Review of nanobody candidates against a bacterial FIST domain-containing protein

The target is a FIST domain-containing protein from Bacteria, and the binder is a nanobody (VHH). The site centres on a helix rich in acidic side chains. Next to it are a loop and a strand that offer backbone groups and a few hydrophobic side chains. A binder therefore has to answer negative charge, satisfy exposed polar groups and still bury some greasy surface. Both the structures and the binding effects described here were computed; none of them was measured in a laboratory.

Target sequence: MKQVTFKEKYPVFTLDILKTESRFSSVNEIISYFQEKIEDHPVAVFISTFNHFSHTKNLGELGEINSEIVDAQNIIFCFGKELPNALVLAVRPRSIGVAEFSDRFVISFMETPSPQTTVTIEAWIKSVVA

Starting nanobody sequence: QVQLQESGGGLVQAGGSLRLSCAASGSITVSFRLGWYRQAPGKEREFVAGIRLYGSAEYADSVKGRFTISRDNDTVYLQMNSLKPEDTAVYYCAAENMRYKGRKDAPVYWGQGTQVTVSS

Structure prediction before any mutation:
């Protein structure tokens, strides 16, 4: 899994997984798998999923989707073991994005403030590989 | 609303094997862990094994290496090998909503139970 800087400012972890390397055949299955990982975690809470593909498509002429993306969802969740100040609310909850292309999935998340939670999310994403 | 139907209990000699089955019906979501608890006479009900839809399994320490849980959609199986007299109990199929795990009021649905008796 590699870390990139998105728009010169935002640290993003990303992994390209060929469909031939994936345990799963759809975005829905990957999102459901991540929900199981979140719900099994001792402190994490599952909040929601967001069908980004359907939302952007339903905007009609107001929306635009890269033609190579055939499906996309976000899973929203939070570790939130402590609430030390108001500013943490600007960087929580977290999201993992799952995008489908013709031959692969691209799974990404923004680096968390705590290194332990970044490692946890990274492990979940790597476990999608068969 | 979730309904659970167990089968496969019985009498077996120590060292033997049994396979329990449970069919779940109703509003099963990905959040549900399906599995088994057991209750011996005069004891509290205890966790045995549970499995998520995508195969993440958990076992009580007392059964690790002897019992194997598996799941095919909404049907869950417990293969019990190397059975001991202390495994004698009523085994209950359970559906636990893991979205609410750790809460006192977390919803749990139960089957009616199936007797497993292991003779020495």
């Amino acid at each position: 899994m590699k870390q990139v800087t998105f728009k010169e400012k935002y640290p993003v972890f990303t992994l390209d997984i060929l469909k031939t390397e994936s345990r799963f055949s759809s975005v829905n299955e990957i999102i459901s798998y991540f929900q199981e990982k979140i719900e099994d975690h001792p402190v994490a809470v599952f909040i929601s999923t967001f069908n980004h593909f359907s939302h952007t498509k339903n905007l009609g002429e107001l929306g635009e989707i890269n033609s190579e993306i055939v499906d996309a969802q976000n899973i929203i969740f939070c570790f939130g073991k402590e609430l030390p100040n108001a500013l943490v609310l600007a960087v929580r909850p977290r999201s993992i994005g799952v995008a489908e292309f013709s031959d692969r999935f691209v799974i990404s998340f923004m680096e968390t403030p705590s290194p332990q939670t970044t490692v946890t999310i990274e492990a979940w994403i790597k476990s999608v590989v068969a | 609303q979730v309904q659970l139907q167990e089968s496969g209990g019985g009498l077996v000699q120590a060292g033997g094997s049994l396979r329990l089955s449970c069919a779940a019906s109703g509003s099963i979501t990905v959040s549900f862990r399906l599995g088994w608890y057991r209750q011996a006479p005069g004891k509290e009900r205890e966790f045995v094994a549970g499995i998520r839809l995508y195969g993440s399994a958990e076992y009580a320490d007392s059964v690790k290496g002897r019992f194997t849980i598996s799941r095919d959609n909404d049907t869950v199986y417990l293969q019990m090998n190397s059975l001991k007299p202390e495994d004698t109990a009523v085994y209950y199929c359970a559906a636990e909503n893991m979205r609410y795990k750790g809460r006192k009021d977390a919803p749990v649905y139960w089957g009616q139970g199936t007797q497993v008796t292991v003779s020495s």

Residues are numbered sequentially along each chain, not by an antibody scheme. In the starting model, three binder loops shared the work. In CDR1, Val30 packed on target Ser32, Gln35 and Glu36, while Ser31 hydrogen-bonded to target Gln35 and Glu39. In CDR2, Arg52 formed salt bridges with target Glu39 and Asp40, the backbone of Leu53 hydrogen-bonded to target Glu36, and Tyr54 lay against target Phe24, Glu29, Ser32, Tyr33 and Glu36. In CDR3, Arg99 covered target Phe46 and bonded to the backbone of Ile47, and Lys101 bonded to the backbone of target Glu39 and His41. This was the first parent.

1. The first candidate carried p.Ser31Pro in CDR1 and p.Ser56Arg in CDR2. It was predicted to diminish binding severely, so the parent stayed. Ser31 had hydrogen-bonded to target Gln35 and Glu39, whereas Ser56 had only skimmed Asp40. The new model was too uncertain to show what replaced these contacts. Proline's side chain cannot hydrogen-bond, which may have contributed, but the two swaps were not separated.

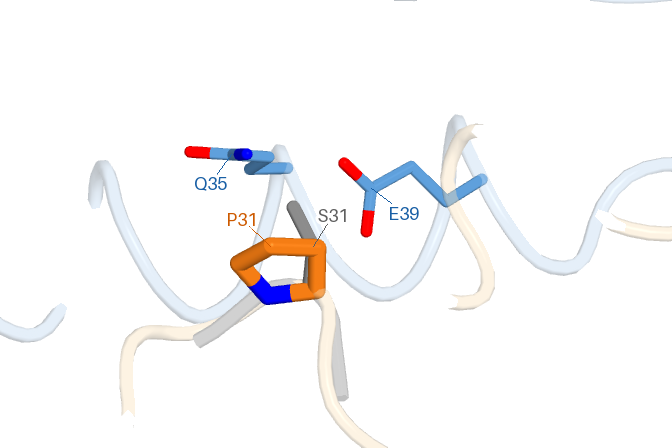
p.Ser31Pro beside target Gln35 and Glu39, with the old side chain in gray, the new one in orange and the target residues in blue. Each close-up shows one of several predicted models, with close polar atoms joined by dashes; the description keeps to bonds found in a majority of the models.

2. Next came p.Leu53Tyr with p.Tyr54Gln, neighbours in CDR2. The pair was predicted to diminish binding by a large margin, and the parent was kept. Leu53 had contributed a backbone hydrogen bond to target Glu36, and Tyr54 a broad contact with Phe24, Glu29, Ser32, Tyr33 and Glu36. No reliable new arrangement emerged. Glutamine has no aromatic ring to cover that patch, a plausible part of the loss.

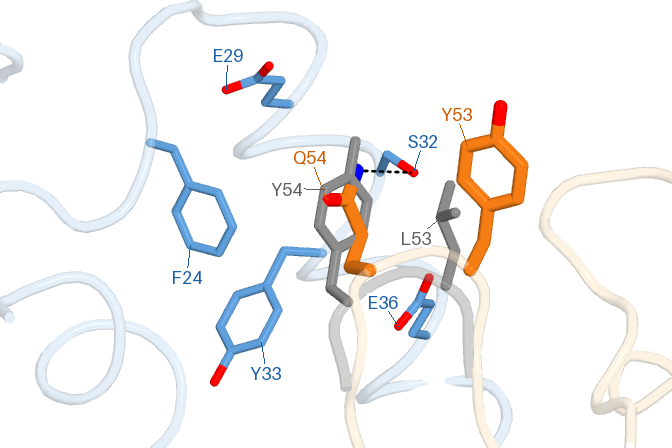
p.Leu53Tyr and p.Tyr54Gln near target Phe24, Glu29, Ser32, Tyr33 and Glu36.

3. The swaps p.Arg52Ile and p.Leu53Val, both in CDR2, were predicted to diminish binding heavily, leaving the parent in place. Arg52 had packed on target Glu36 and paired with the acids Glu39 and Asp40. The candidate's own contacts could not be read with confidence. Isoleucine is uncharged and could not have kept those salt bridges, which probably mattered.

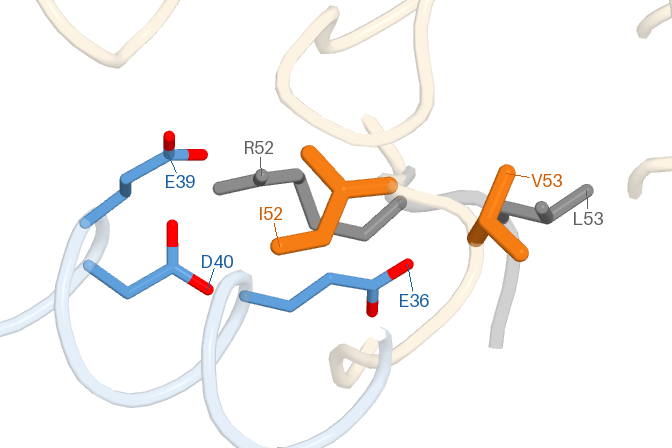
p.Arg52Ile and p.Leu53Val laid onto the earlier design's pose, near target Glu36, Glu39 and Asp40.

4. A candidate with p.Ser31Gln in CDR1 and p.Arg52Tyr in CDR2 followed. Its predicted effect was again to diminish binding strongly, and the parent was unchanged. The old residues had met at target Glu39, Ser31 through a hydrogen bond and Arg52 through a salt bridge. The model gave no trustworthy view of the new pair. Tyrosine lacks arginine's positive charge, a likely cost beside Glu39 and Asp40, though glutamine's share is unknown.

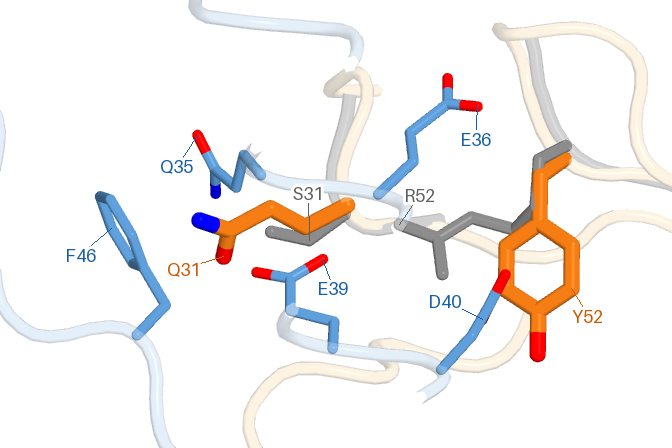
p.Ser31Gln and p.Arg52Tyr laid onto the earlier design's pose, near target Gln35, Glu36, Glu39, Asp40 and Phe46.

5. Here p.Leu53Phe in CDR2 was joined by p.Lys101Leu in CDR3. Binding was predicted to diminish greatly, so the parent carried on. Lys101 had hydrogen-bonded to the backbone of target Glu39 and His41 and packed on Asp40. The replacement contacts remained unresolved. Leucine's side chain can neither hydrogen-bond nor carry charge, which may explain some of the damage.

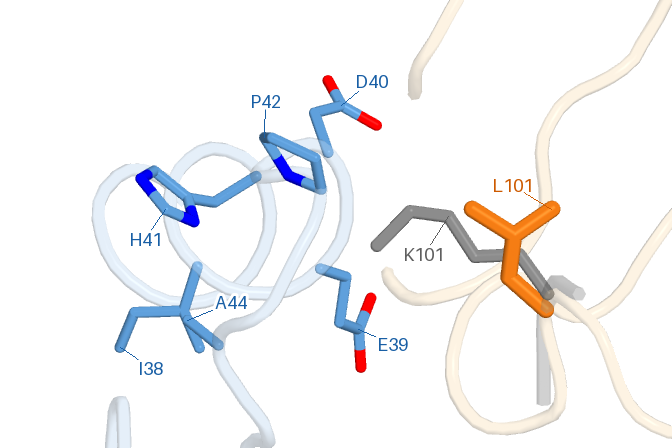
p.Lys101Leu laid onto the earlier design's pose, near target Ile38, Glu39, Asp40, His41, Pro42 and Ala44.

6. Two lysines were then brought in together, p.Ser31Lys in CDR1 and p.Arg52Lys in CDR2. The candidate was predicted to diminish binding sharply and was not carried forward. Ser31 had bonded to target Gln35 and Glu39, and Arg52 had paired with Glu39 and Asp40. Positive charge was retained at position 52 and added at 31, so charge alone does not account for the result. With no dependable pose, the cause stays open.

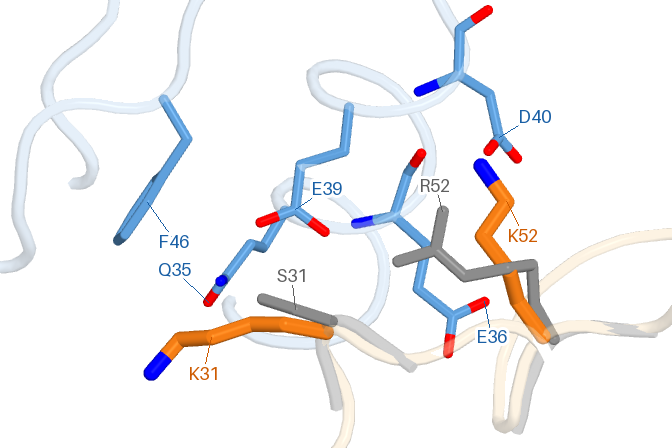
p.Ser31Lys and p.Arg52Lys laid onto the earlier design's pose, near target Gln35, Glu36, Glu39, Asp40 and Phe46.

7. With p.Ser31Asp in CDR1 and p.Leu53Ser in CDR2, the prediction was for much diminished binding, and the parent held. Ser31 had hydrogen-bonded to target Gln35 and Glu39, while Leu53 had used its backbone to reach Glu36. The model did not settle on a new interface. Aspartate would have put negative charge near the acidic Glu39, a probable source of repulsion.

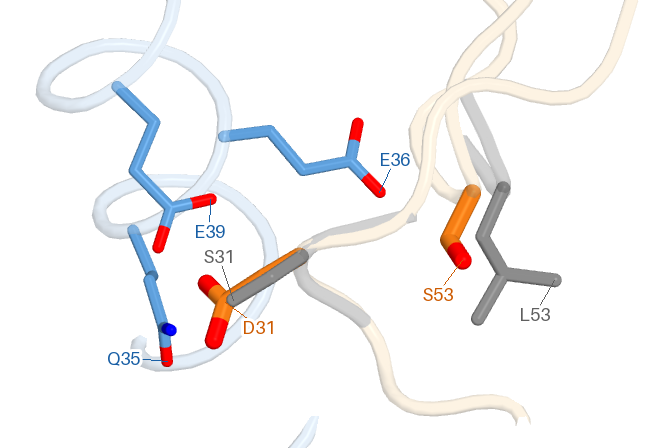
p.Ser31Asp and p.Leu53Ser laid onto the earlier design's pose, near target Gln35, Glu36 and Glu39.

8. The pair p.Leu53Phe in CDR2 and p.Lys101Asn in CDR3 was predicted to diminish binding to a large degree, and the parent remained. Lys101 had hydrogen-bonded to the backbone of target Glu39 and His41 and rested on Asp40. What asparagine did there could not be established. It is polar but shorter and uncharged, so it may have been a poor stand-in for lysine.

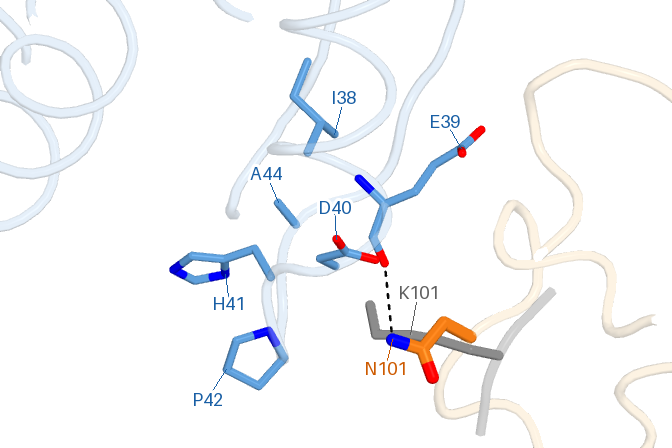
p.Lys101Asn near target Ile38, Glu39, Asp40, His41, Pro42 and Ala44.

9. The next candidate combined p.Gly55Ser in CDR2 with p.Met98Lys in CDR3. It was predicted to boost binding, and both swaps passed into a new parent. Gly55 had made no steady contact; Ser55 hydrogen-bonded to target Glu36 through both its backbone and its side chain. Residue 98 still only grazed Glu39 and Asp40, while the unchanged Lys101 gained bonds to the backbone of Ile38 and Ala44. Serine's added hydroxyl probably helped, though the lysine's share cannot be separated.

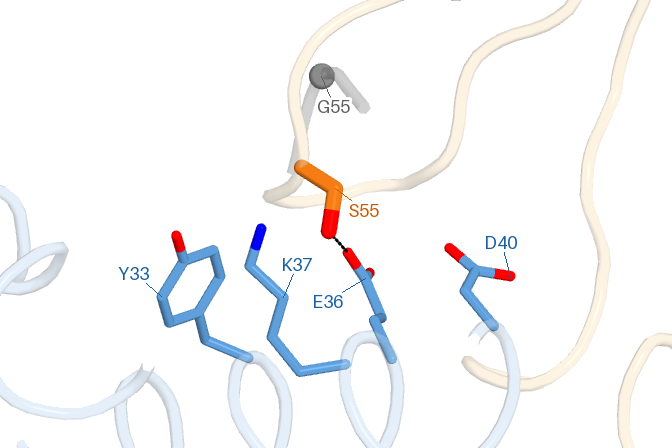
p.Gly55Ser near target Tyr33, Glu36, Lys37 and Asp40.

10. On this new parent, p.Ser31Ala in CDR1 was paired with p.Tyr54Lys in CDR2. The candidate was predicted to diminish binding drastically, and the parent was retained. Ser31 had bonded to target Gln35 and Glu39. Tyr54 had covered Phe24, Glu29, Ser32, Tyr33 and Glu36, with backbone bonds to Arg23 and Glu36. The new contacts were not reliably modelled. Alanine lost the hydroxyl and lysine lost the ring, and either change could have hurt.

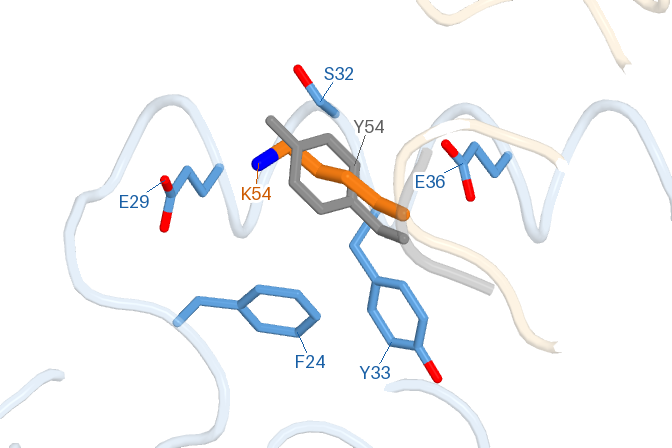
p.Tyr54Lys laid onto the earlier design's pose, near target Phe24, Glu29, Ser32, Tyr33 and Glu36.

11. The swaps p.Arg52Tyr in CDR2 and p.Arg99Met in CDR3 were predicted to diminish binding very substantially; the parent did not change. Arg52 had paired with target Glu39 and Asp40, and Arg99 had packed on Phe46. Their replacements had no clear placement. Two positive charges were removed near an acidic surface, a likely handicap, but the pair does not show which loss weighed more.

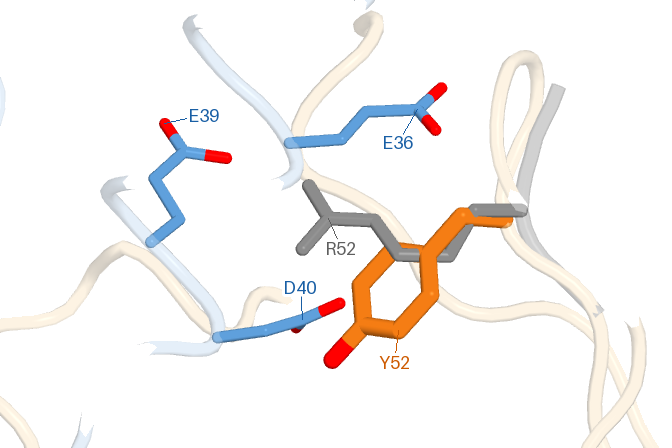
p.Arg52Tyr laid onto the earlier design's pose, near target Glu36, Glu39 and Asp40.

12. Then came p.Val30Ile in CDR1 with p.Ser56Asp in CDR2. Together they were predicted to boost binding, and both entered the new parent. Ile30 kept its contact with target Ser32 but lost those with Gln35 and Glu36. Ser56 had made no steady contact, whereas Asp56 formed a salt bridge with Arg23. Tyr54's backbone bond to Arg23 disappeared. The new pairing of opposite charges is the likeliest benefit, although isoleucine was not tested alone.

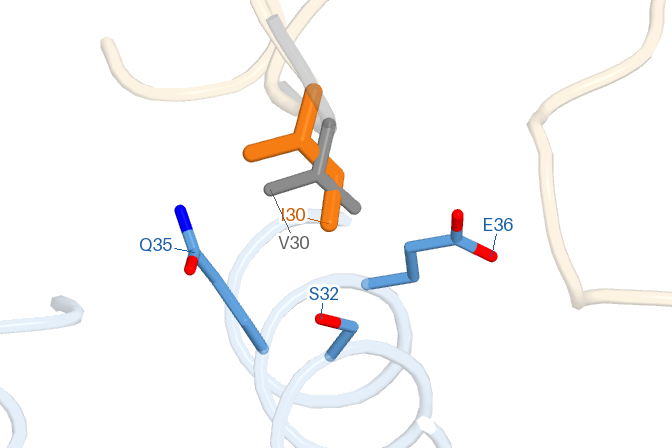
p.Val30Ile near target Ser32, Gln35 and Glu36.

13. A candidate with p.Tyr54Leu and p.Asp56Ser, both in CDR2, was predicted to diminish binding, clearly but less than the severe cases, and the parent was kept. Leu54 held much of the old patch, lost target Glu29 and regained a backbone bond to Arg23. Ser56 gave up the salt bridge with Arg23. The missing ring and the missing charge pair are both reasonable explanations.

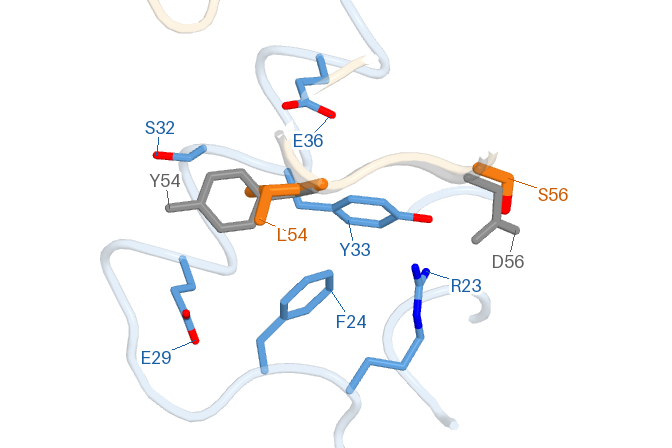
p.Tyr54Leu and p.Asp56Ser near target Arg23, Phe24, Glu29, Ser32, Tyr33 and Glu36.

14. The swaps p.Glu58Thr in CDR2 and p.Pro107Leu in CDR3 were predicted to boost binding, and both were carried into the next parent. Neither position had a steady target contact before or after, so the contacts do not explain the gain.

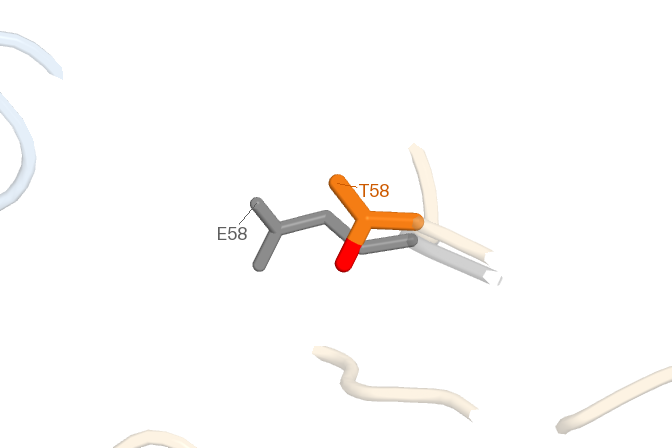
p.Glu58Thr, with no target residue close enough to be drawn.

15. Position 53 in CDR2 and position 99 in CDR3 changed next, through p.Leu53His and p.Arg99Lys. Binding was predicted to diminish plainly, and the parent stood. His53 preserved the backbone bond to target Glu36. Arg99 had packed on Phe46 and bonded to its backbone; Lys99 only brushed Glu39 and Val45. Lys101 also lost its packing on Pro42 and Ala44. Lysine kept the charge, so arginine's larger polar head group may have been what mattered.

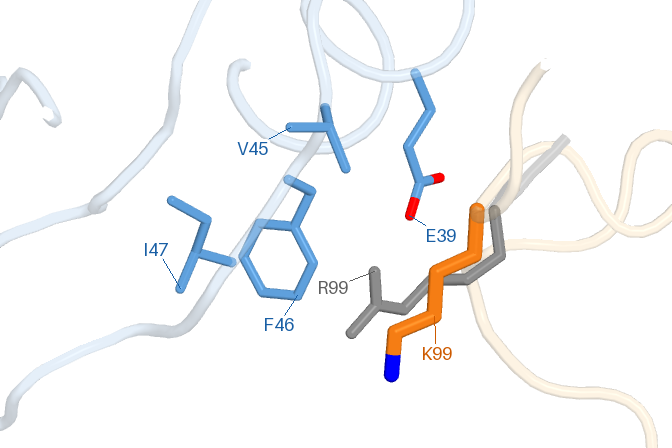
p.Arg99Lys near target Glu39, Val45, Phe46 and Ile47.

16. The last candidate, with p.Leu53Tyr in CDR2 and p.Lys101Ile in CDR3, was predicted to diminish binding to a clear extent, and the parent was not replaced. Tyr53 retained the backbone bond to target Glu36. Lys101 had bonded to the backbone of Glu39, His41 and Ala44; Ile101 instead packed on Val43, Ala44 and Val45. Hydrophobic contact apparently did not make up for the lost hydrogen bonds.

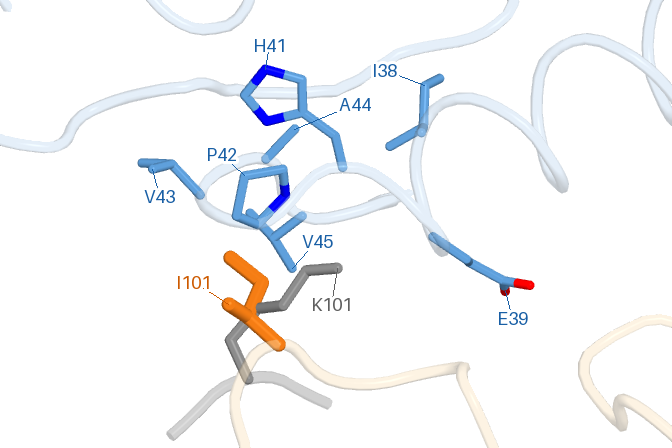
p.Lys101Ile near target Ile38, Glu39, His41, Pro42, Val43, Ala44 and Val45.

The overall best was the parent from candidate 14, carrying p.Val30Ile, p.Gly55Ser, p.Ser56Asp, p.Glu58Thr, p.Met98Lys and p.Pro107Leu. It was predicted to bind far better than the starting nanobody, with a confidently modelled interface.

Final nanobody sequence: QVQLQESGGGLVQAGGSLRLSCAASGSITISFRLGWYRQAPGKEREFVAGIRLYSDATYADSVKGRFTISRDNDTVYLQMNSLKPEDTAVYYCAAENKRYKGRKDALVYWGQGTQVTVSS

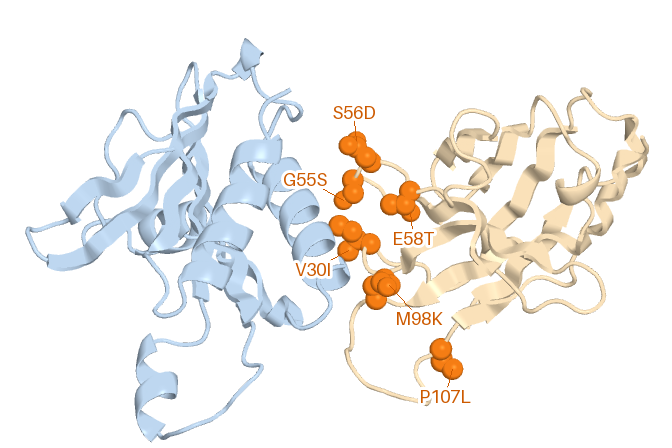
The whole final complex, with the target in pale blue, the binder in pale orange and the side chains that differ from the start as orange spheres.

What this target wants from a binder, as far as the predictions go, is positive and polar groups for the acidic helix, plus an aromatic side chain beside it. They favor keeping Arg52 against target Glu39 and Asp40; isoleucine, tyrosine and even lysine appeared only in losing pairs. Small, hydroxyl-bearing Ser31 is also favored, since proline, glutamine, lysine, aspartate and alanine all came with large losses, though never alone. Tyr54 looks best left aromatic.

In CDR3, the predictions favor Arg99 for target Phe46, and Lys101 for the exposed backbone from Glu39 to Ala44. Hydrophobic or shorter replacements at 101 are best avoided, with the caution that each was tested beside a change at Leu53. That residue's recorded contact came from its backbone and survived two swaps, so its side-chain preference is unsettled. Ser55 for Glu36 and Asp56 for Arg23 are promising additions, while the benefits of Ile30, Thr58, Lys98 and Leu107 remain unproven individually. The most useful next step would be testing the paired swaps one at a time.